# An antibody against the S1 domain of an archaeal initiation factor

A tryptophan in a surface loop is the most distinctive residue of this site on the S1 motif domain of translation initiation factor 2 subunit alpha from Thermoplasma acidophilum. The binder was an antibody Fv. All structures and effects here were computed, not measured, with each outcome resting on how a predictive model rated the interface.

Target: GDLVVVKITEVKNFGANGVLEEYPGVEGYIHISEVATGWVKHIRSYLREGQRVVCKVIGVNPERKVVDLSLK

Starting design: VH: QVQLVESGGGVVRPGRSLRLSCAASGFTFDDYGDNWVRQAPGKGLEWVAYIIIKTGDKYYRDSVKGRFTISRDDSKNTLYLQMNSLRTEDTAVYYCARVTSVKDENGDYVTVMNVWGLGTTVTVSS VL: DIVMTQSPLSLSVTPGEPASISCRSSQSLLESEGYSLLDWYLQKPGHSPQLLIYLGSDRLSGVPDRFSGSGSGTEYTLKISRVEAEDVGVYYCMQVQDNELTFGQGTKLEIK

A model of the two together, with the target as the first chain:
Amino acid sequence: GDLVVVKITEVKNFGANGVLEEYPGVEGYIHISEVATGWVKHIRSYLREGQRVVCKVIGVNPERKVVDLSLK
Amino acid sequence: QVQLVESGGGVVRPGRSLRLSCAASGFTFDDYGDNWVRQAPGKGLEWVAYIIIKTGDKYYRDSVKGRFTISRDDSKNTLYLQMNSLRTEDTAVYYCARVTSVKDENGDYVTVMNVWGLGTTVTVSS
Amino acid sequence: DIVMTQSPLSLSVTPGEPASISCRSSQSLLESEGYSLLDWYLQKPGHSPQLLIYLGSDRLSGVPDRFSGSGSGTEYTLKISRVEAEDVGVYYCMQVQDNELTFGQGTKLEIK
């Protein structure tokens, strides 16, 4: 349930990658379904490269040192 | 070729139930969501419900809330619509439609409802 | 709730002539970055609907370039530069906002 500050580095087909500025070396991923409630038609309406957003941590992928993030 | 095939339609009396199915074939899995859209005889298209594939989040038009339930069986790549307490105004052809991702000319990703089934007919009459 | 109003509800066009279909929404369909959350569908006689245009003006791959979408805010137009027999059917605009999808009432295109 932890909130983190994420700088978006890349907007992709079904999500966005970013870096956790509070935890150097840790990356985060926001799946398109975690960007907003409802049908997200265009992910760039919500996220773009270079943007800083506050996200909730919803999971950890230990194999890749990637945390799963949500804007919801 | 990607195909969606609906089944489970029929003729029923008001107050009864039906379960519609929509089987997907030939398709891969970065798909975003599934919809039910209906069309009453001689009328236009009307959205009924949709489900987000990854999260299972469900959304309904107001007139069906509490009566209809949308769901998926991910292992079978099958979409369902459980329709309870059916009314005559629910009479329609029911289409399933899948939301997938495409790129626009700028390379931006957009989710669009671009794969449709052939429809299954539900008739609710006394 | 957003109301989507199409005009005309029916039109009859000589092959090779242009056609224009309007869609008006009760609220702006522009999202914060200026994209229009409006799609256009065609339902040919006896067939299920098919997507033609998304985000107001973007053609789906495989849709002929004689189809074009334009507009912003609350007013949108679908144009066919030269109508062909295969274009016969009912055209619907559709919006996606606020966890809802709303179709216009449809515009029937016929050949004279």

Numbering runs sequentially along each chain. Binder residues are marked heavy or light, and unmarked ones belong to the target. Each step was compared with the baseline, the best design up to then, and swaps were kept only where stated.

## Around G38, W39 and K41

The first step was light V96->D, at a valine that lay against W39. As for this swap, the binder ended up with about the same predicted binding. The aspartate still touched W39 and formed a salt bridge with K41, but hydrogen bonds lost elsewhere may have offset the gain.

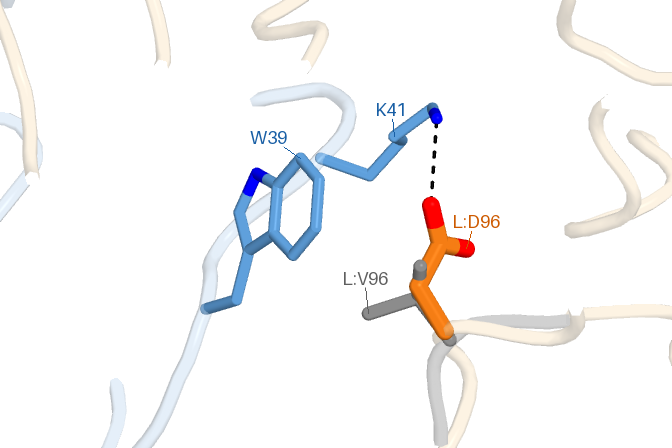
Light V96->D, with the old side chain gray, the new one orange, and target W39 and K41 blue. The close-ups each come from a single predicted structure, whose polar contacts are dashed; a bond that most other predictions lack is treated as absent in the text.

Heavy Y59->N replaced a tyrosine that rested on G38 and hydrogen-bonded to its backbone. Following the swap, the binder was predicted to bind about as strongly as before. The asparagine made no lasting contact, suggesting that the tyrosine's contacts were dispensable.

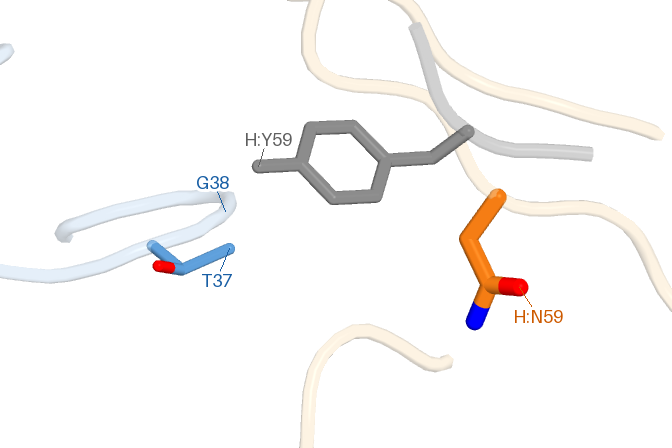
Heavy Y59->N with target T37 and G38.

Light L101->V shortened a leucine that touched W39. Carrying it, the binder was expected to attach more firmly, and this became the baseline. The valine still met W39, while heavy T111 stopped packing against that residue. A smaller hydrophobic group may have let the ring settle better, though no new contact showed this.

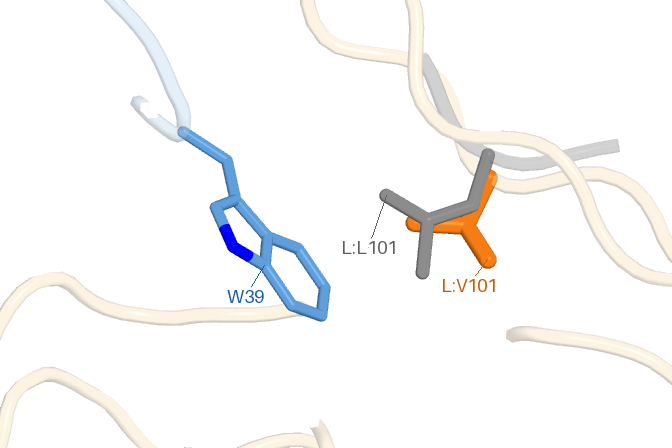
Light L101->V with target W39.

## The heavy loops beside H42 and K12 to F14

Heavy D104->R reversed the charge of a CDR-H3 residue that hydrogen-bonded to H42. When it was introduced, what the model showed was steady binding. The arginine only grazed H42, so that bond probably mattered little.

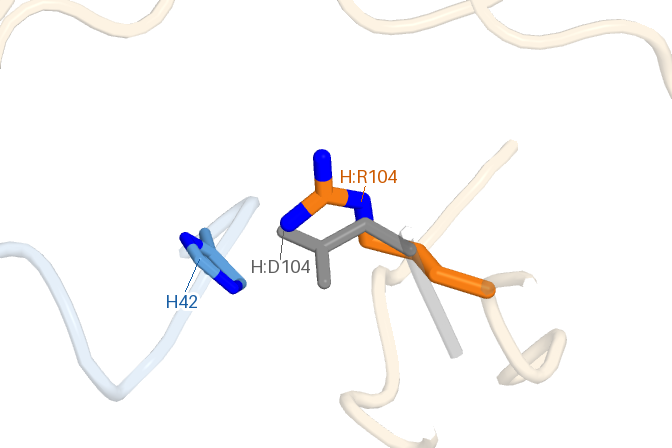
Heavy D104->R with target H42.

Heavy V110->W enlarged a valine lying on H42. With this swap made, predicted recognition continued essentially unaltered. The tryptophan reached both K41 and H42, but other CDR-H3 contacts with N13, H42 and R44 were lost, perhaps cancelling the benefit.

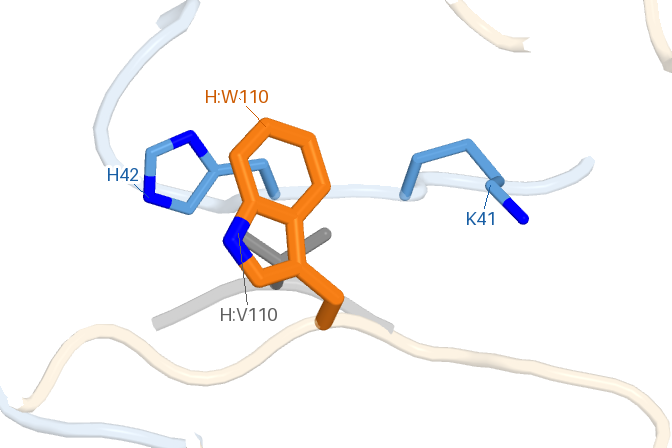
Heavy V110->W with target K41 and H42.

Heavy D31->A/D104->R changed a CDR-H1 aspartate that brushed F14 along with the one bonded to H42. As for this pair, the binder ended up binding better in the prediction, and both swaps entered the baseline. The new residues only skimmed F14 and H42, while heavy D108 gained a hydrogen bond to H42. Since the arginine alone had been neutral, the alanine or the combination presumably helped, but the contacts did not show how.

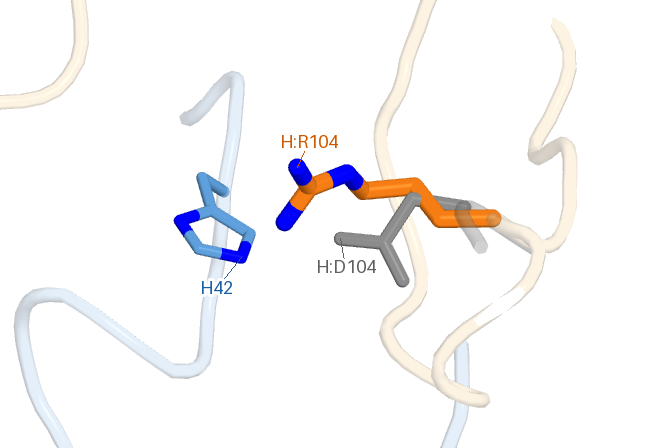
Heavy D104->R with target H42.

Heavy Y109->F removed the hydroxyl from a ring set against K12 and N13. Following this swap, modelled binding was about as strong as before. Phenylalanine kept both contacts, so the hydroxyl appeared unnecessary.

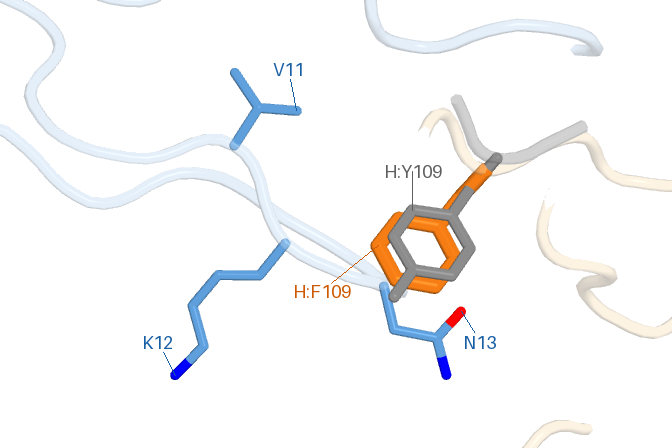
Heavy Y109->F with target V11, K12 and N13.

## The heavy chain along G38 to K41

Heavy N35->P replaced an asparagine at the fringe of W39. Carrying proline, the binder was predicted to attach with much the same firmness. The new residue had no persistent target contact, and there had probably been little to lose.

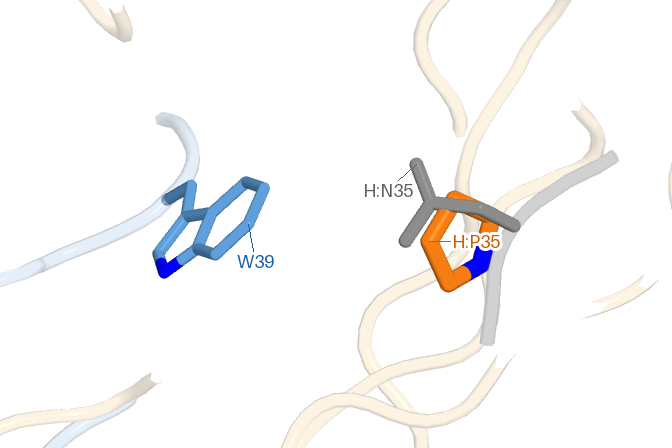
Heavy N35->P with target W39.

Heavy T111->R/V112->W altered a threonine that hydrogen-bonded to W39 and the backbone of V40 and K41, plus a valine that brushed W39 and K41. When the pair was introduced, what the model showed was far looser binding. The arginine kept backbone bonds and reached N13 and I32, while the tryptophan only grazed W39. Elsewhere, the salt bridge from heavy D57 to K72 vanished, as did some packing on F14 and K12. The added bulk may have shifted the interface, though neither swap was tested alone.

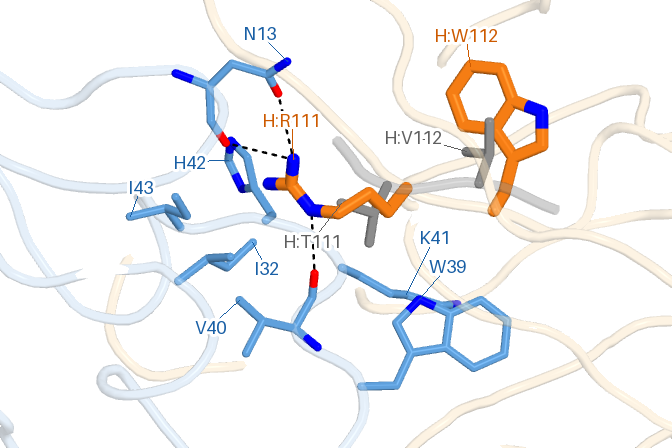
Heavy T111->R/V112->W with target residues including N13, I32, W39, V40 and K41.

Heavy Y32->T/Y59->T removed two rings. The first touched F14, I32 and W39 and bonded to the V40 backbone, and the second lay on T37 and G38. With these swaps made, predicted recognition deteriorated. Heavy T32 kept only F14, and heavy T59 had no stable contact. Because heavy Y59 had been replaceable earlier, losing heavy Y32 was the likelier cause, though it was not isolated.

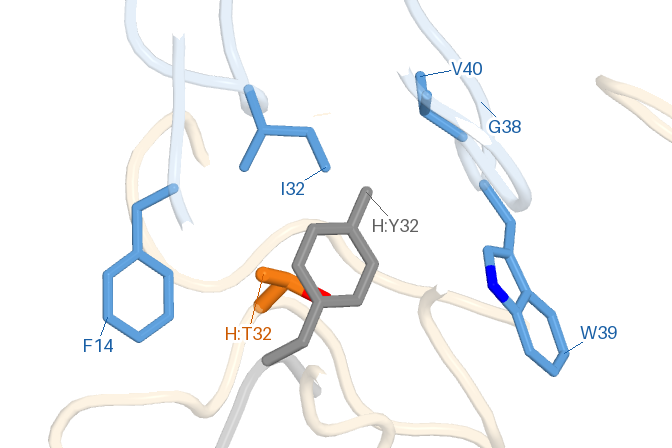
Heavy Y32->T with target F14, I32, G38, W39 and V40.

## The light chain facing R48 and K41

Light E33->D shortened a glutamate that touched S45 and formed a salt bridge with R48. As for this swap, the binder ended up with similar computed binding. The aspartate lost the bridge but hydrogen-bonded to S45, plausibly an even trade.

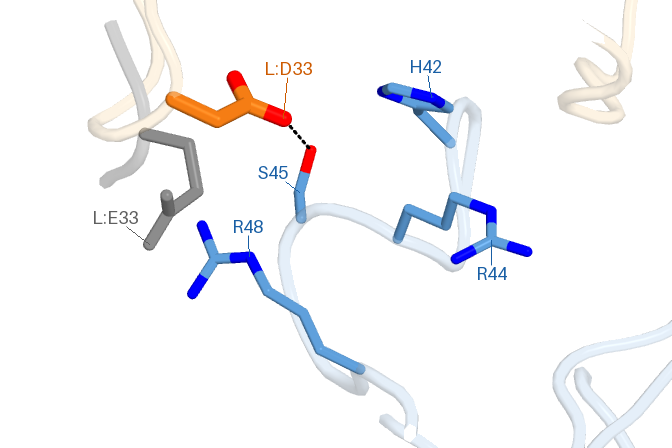
Light E33->D with target H42, R44, S45 and R48.

Light V96->D was tried on the current baseline, where the valine still lay against W39. Following it, the binder was predicted to bind about as strongly as before. The aspartate again kept W39 and paired with K41. Stripping water from a charge is costly, which may have used up what the salt bridge offered.

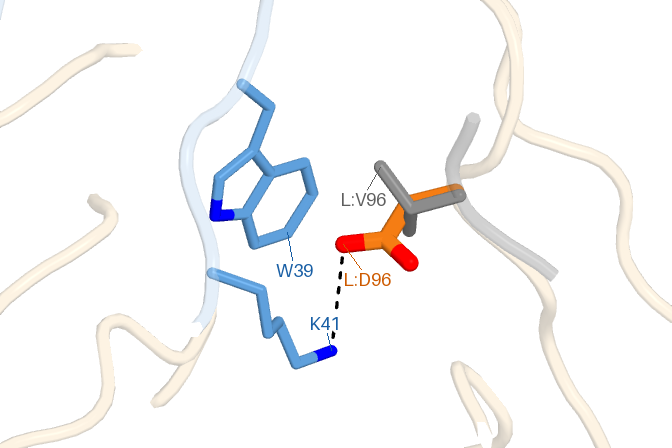
Light V96->D with target W39 and K41.

## The heavy loops from W39 outward

Heavy G33->I added a side chain at a CDR-H1 position with no regular target contact. Carrying it, the binder was predicted to attach far more firmly, and this became the baseline. The isoleucine packed against W39, and heavy I52 now met G38. It probably filled a gap beside the tryptophan, burying more of the ring's nonpolar surface.

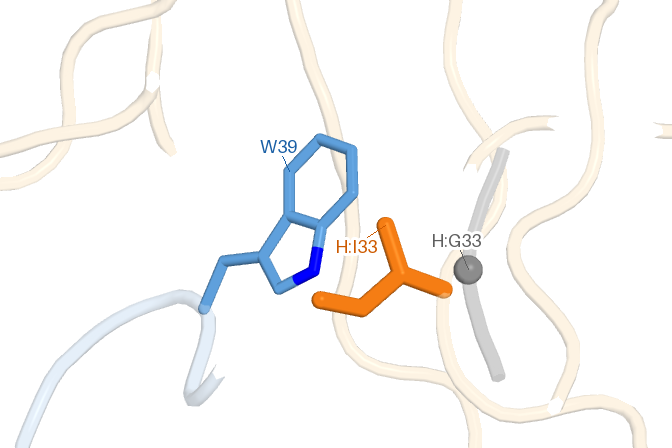
Heavy G33->I with target W39.

Heavy N35->G/Y109->R changed the asparagine bordering W39 and the tyrosine on K12 and N13. When they were introduced, what the model showed was looser binding. The glycine had no lasting contact, and the arginine kept N13 but lost K12. A positive charge may suit that lysine's neighborhood poorly, or glycine may have loosened the heavy chain; this step could not separate the two.

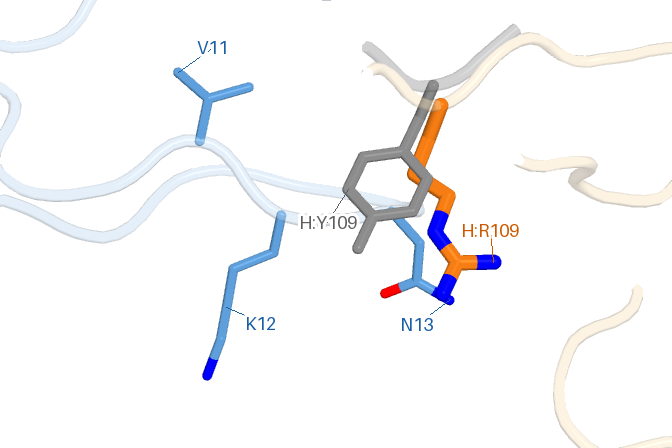
Heavy Y109->R with target V11, K12 and N13.

Heavy T55->Y enlarged a CDR-H2 residue that only just reached S33 and E34. With this swap made, computed recognition continued largely unaltered. The tyrosine packed against both, suggesting that extra contact there was worth little.

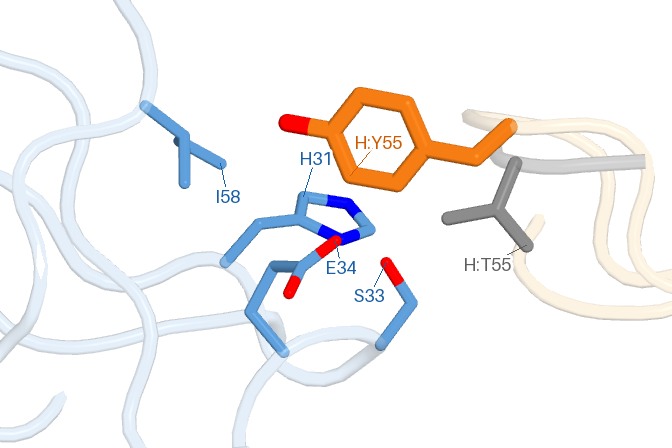
Heavy T55->Y with target H31, S33, E34 and I58.

Heavy Y59->N/Y109->L replaced the tyrosine on G38 and the one on K12 and N13. As for this pair, the binder ended up with worse predicted binding. The asparagine let go of G38, and the leucine held only N13. Heavy Y59->N had been neutral on the starting design, which pointed to the missing ring beside K12, although the losses may have acted together.

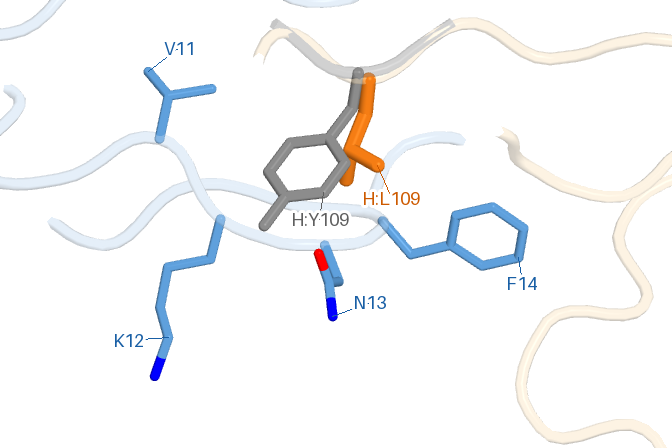
Heavy Y109->L with target V11, K12, N13 and F14.

Heavy Y50->W exchanged a ring that lay on G38 and W39 and bonded to the W39 backbone. Following the swap, modelled binding was about as strong as before. Tryptophan kept the packing without the bond, and heavy Y59 lost G38. Aromatic cover may have mattered more here than the hydroxyl.

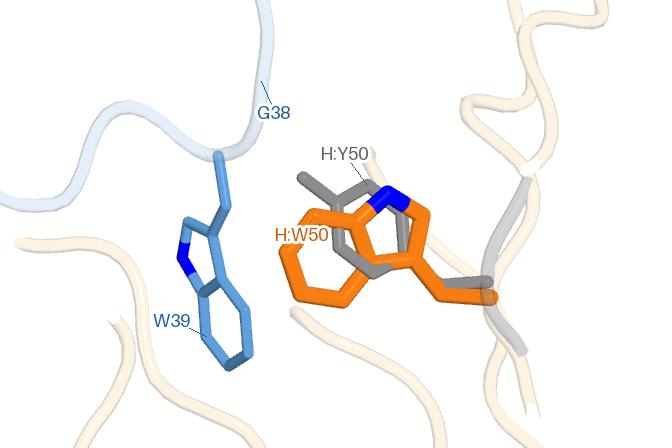
Heavy Y50->W with target G38 and W39.

## CDR-L1 beside S45

Light S32->N changed a serine in glancing contact with S45, a helix residue. Carrying it, the binder was expected to attach with roughly equal firmness. The asparagine's contact was just as faint, which probably explained the result.

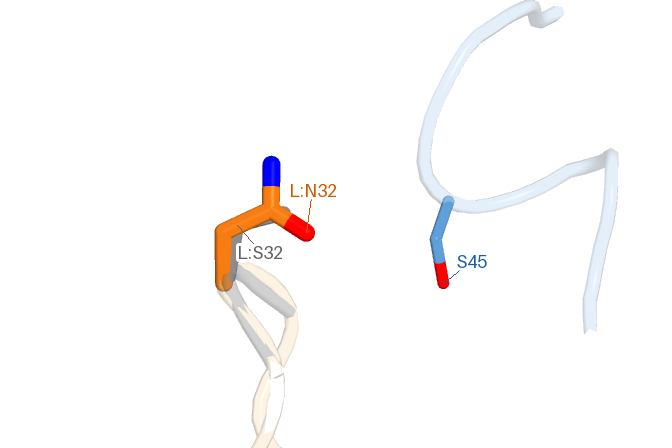
Light S32->N with target S45.

## The whole interface

The best design carried heavy D31->A/G33->I/D104->R and light L101->V. It was predicted to bind far better than the start, with a confidently modelled interface.

Final design: VH: QVQLVESGGGVVRPGRSLRLSCAASGFTFDAYIDNWVRQAPGKGLEWVAYIIIKTGDKYYRDSVKGRFTISRDDSKNTLYLQMNSLRTEDTAVYYCARVTSVKRENGDYVTVMNVWGLGTTVTVSS VL: DIVMTQSPLSLSVTPGEPASISCRSSQSLLESEGYSLLDWYLQKPGHSPQLLIYLGSDRLSGVPDRFSGSGSGTEYTLKISRVEAEDVGVYYCMQVQDNEVTFGQGTKLEIK

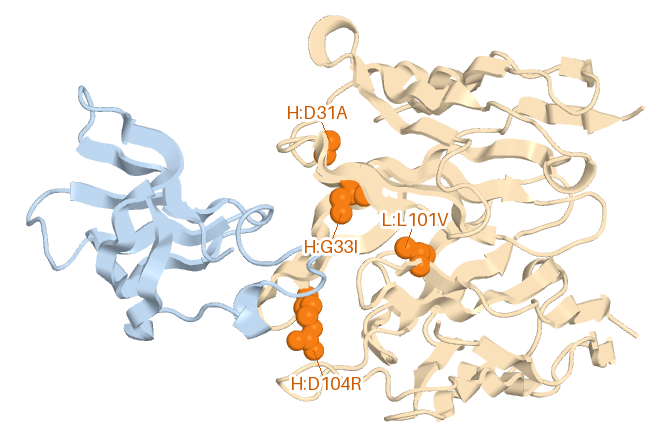
The final complex, with the target pale blue, the binder pale orange, and side chains that differ from the start as orange spheres.

Above all, the predictions favored a fitted hydrophobic pocket around W39, with isoleucine at heavy 33 and the compact valine at light 101. They also appeared to favor tyrosine at heavy 32, an aromatic ring at heavy 109 against K12 and N13, and a small hydrogen-bonding residue at heavy 111, though this evidence came mostly from paired swaps. Salt bridges from heavy D57 to K72, heavy D108 to R44 and light D39 to K41 surrounded this core but were never tested directly.

The predictions disfavored bulk at heavy 111 and 112 together, and combinations that removed the ring at heavy 32 or 109. An extra acid near K41, or a larger ring at heavy 50, 55 or 110, brought no computed gain.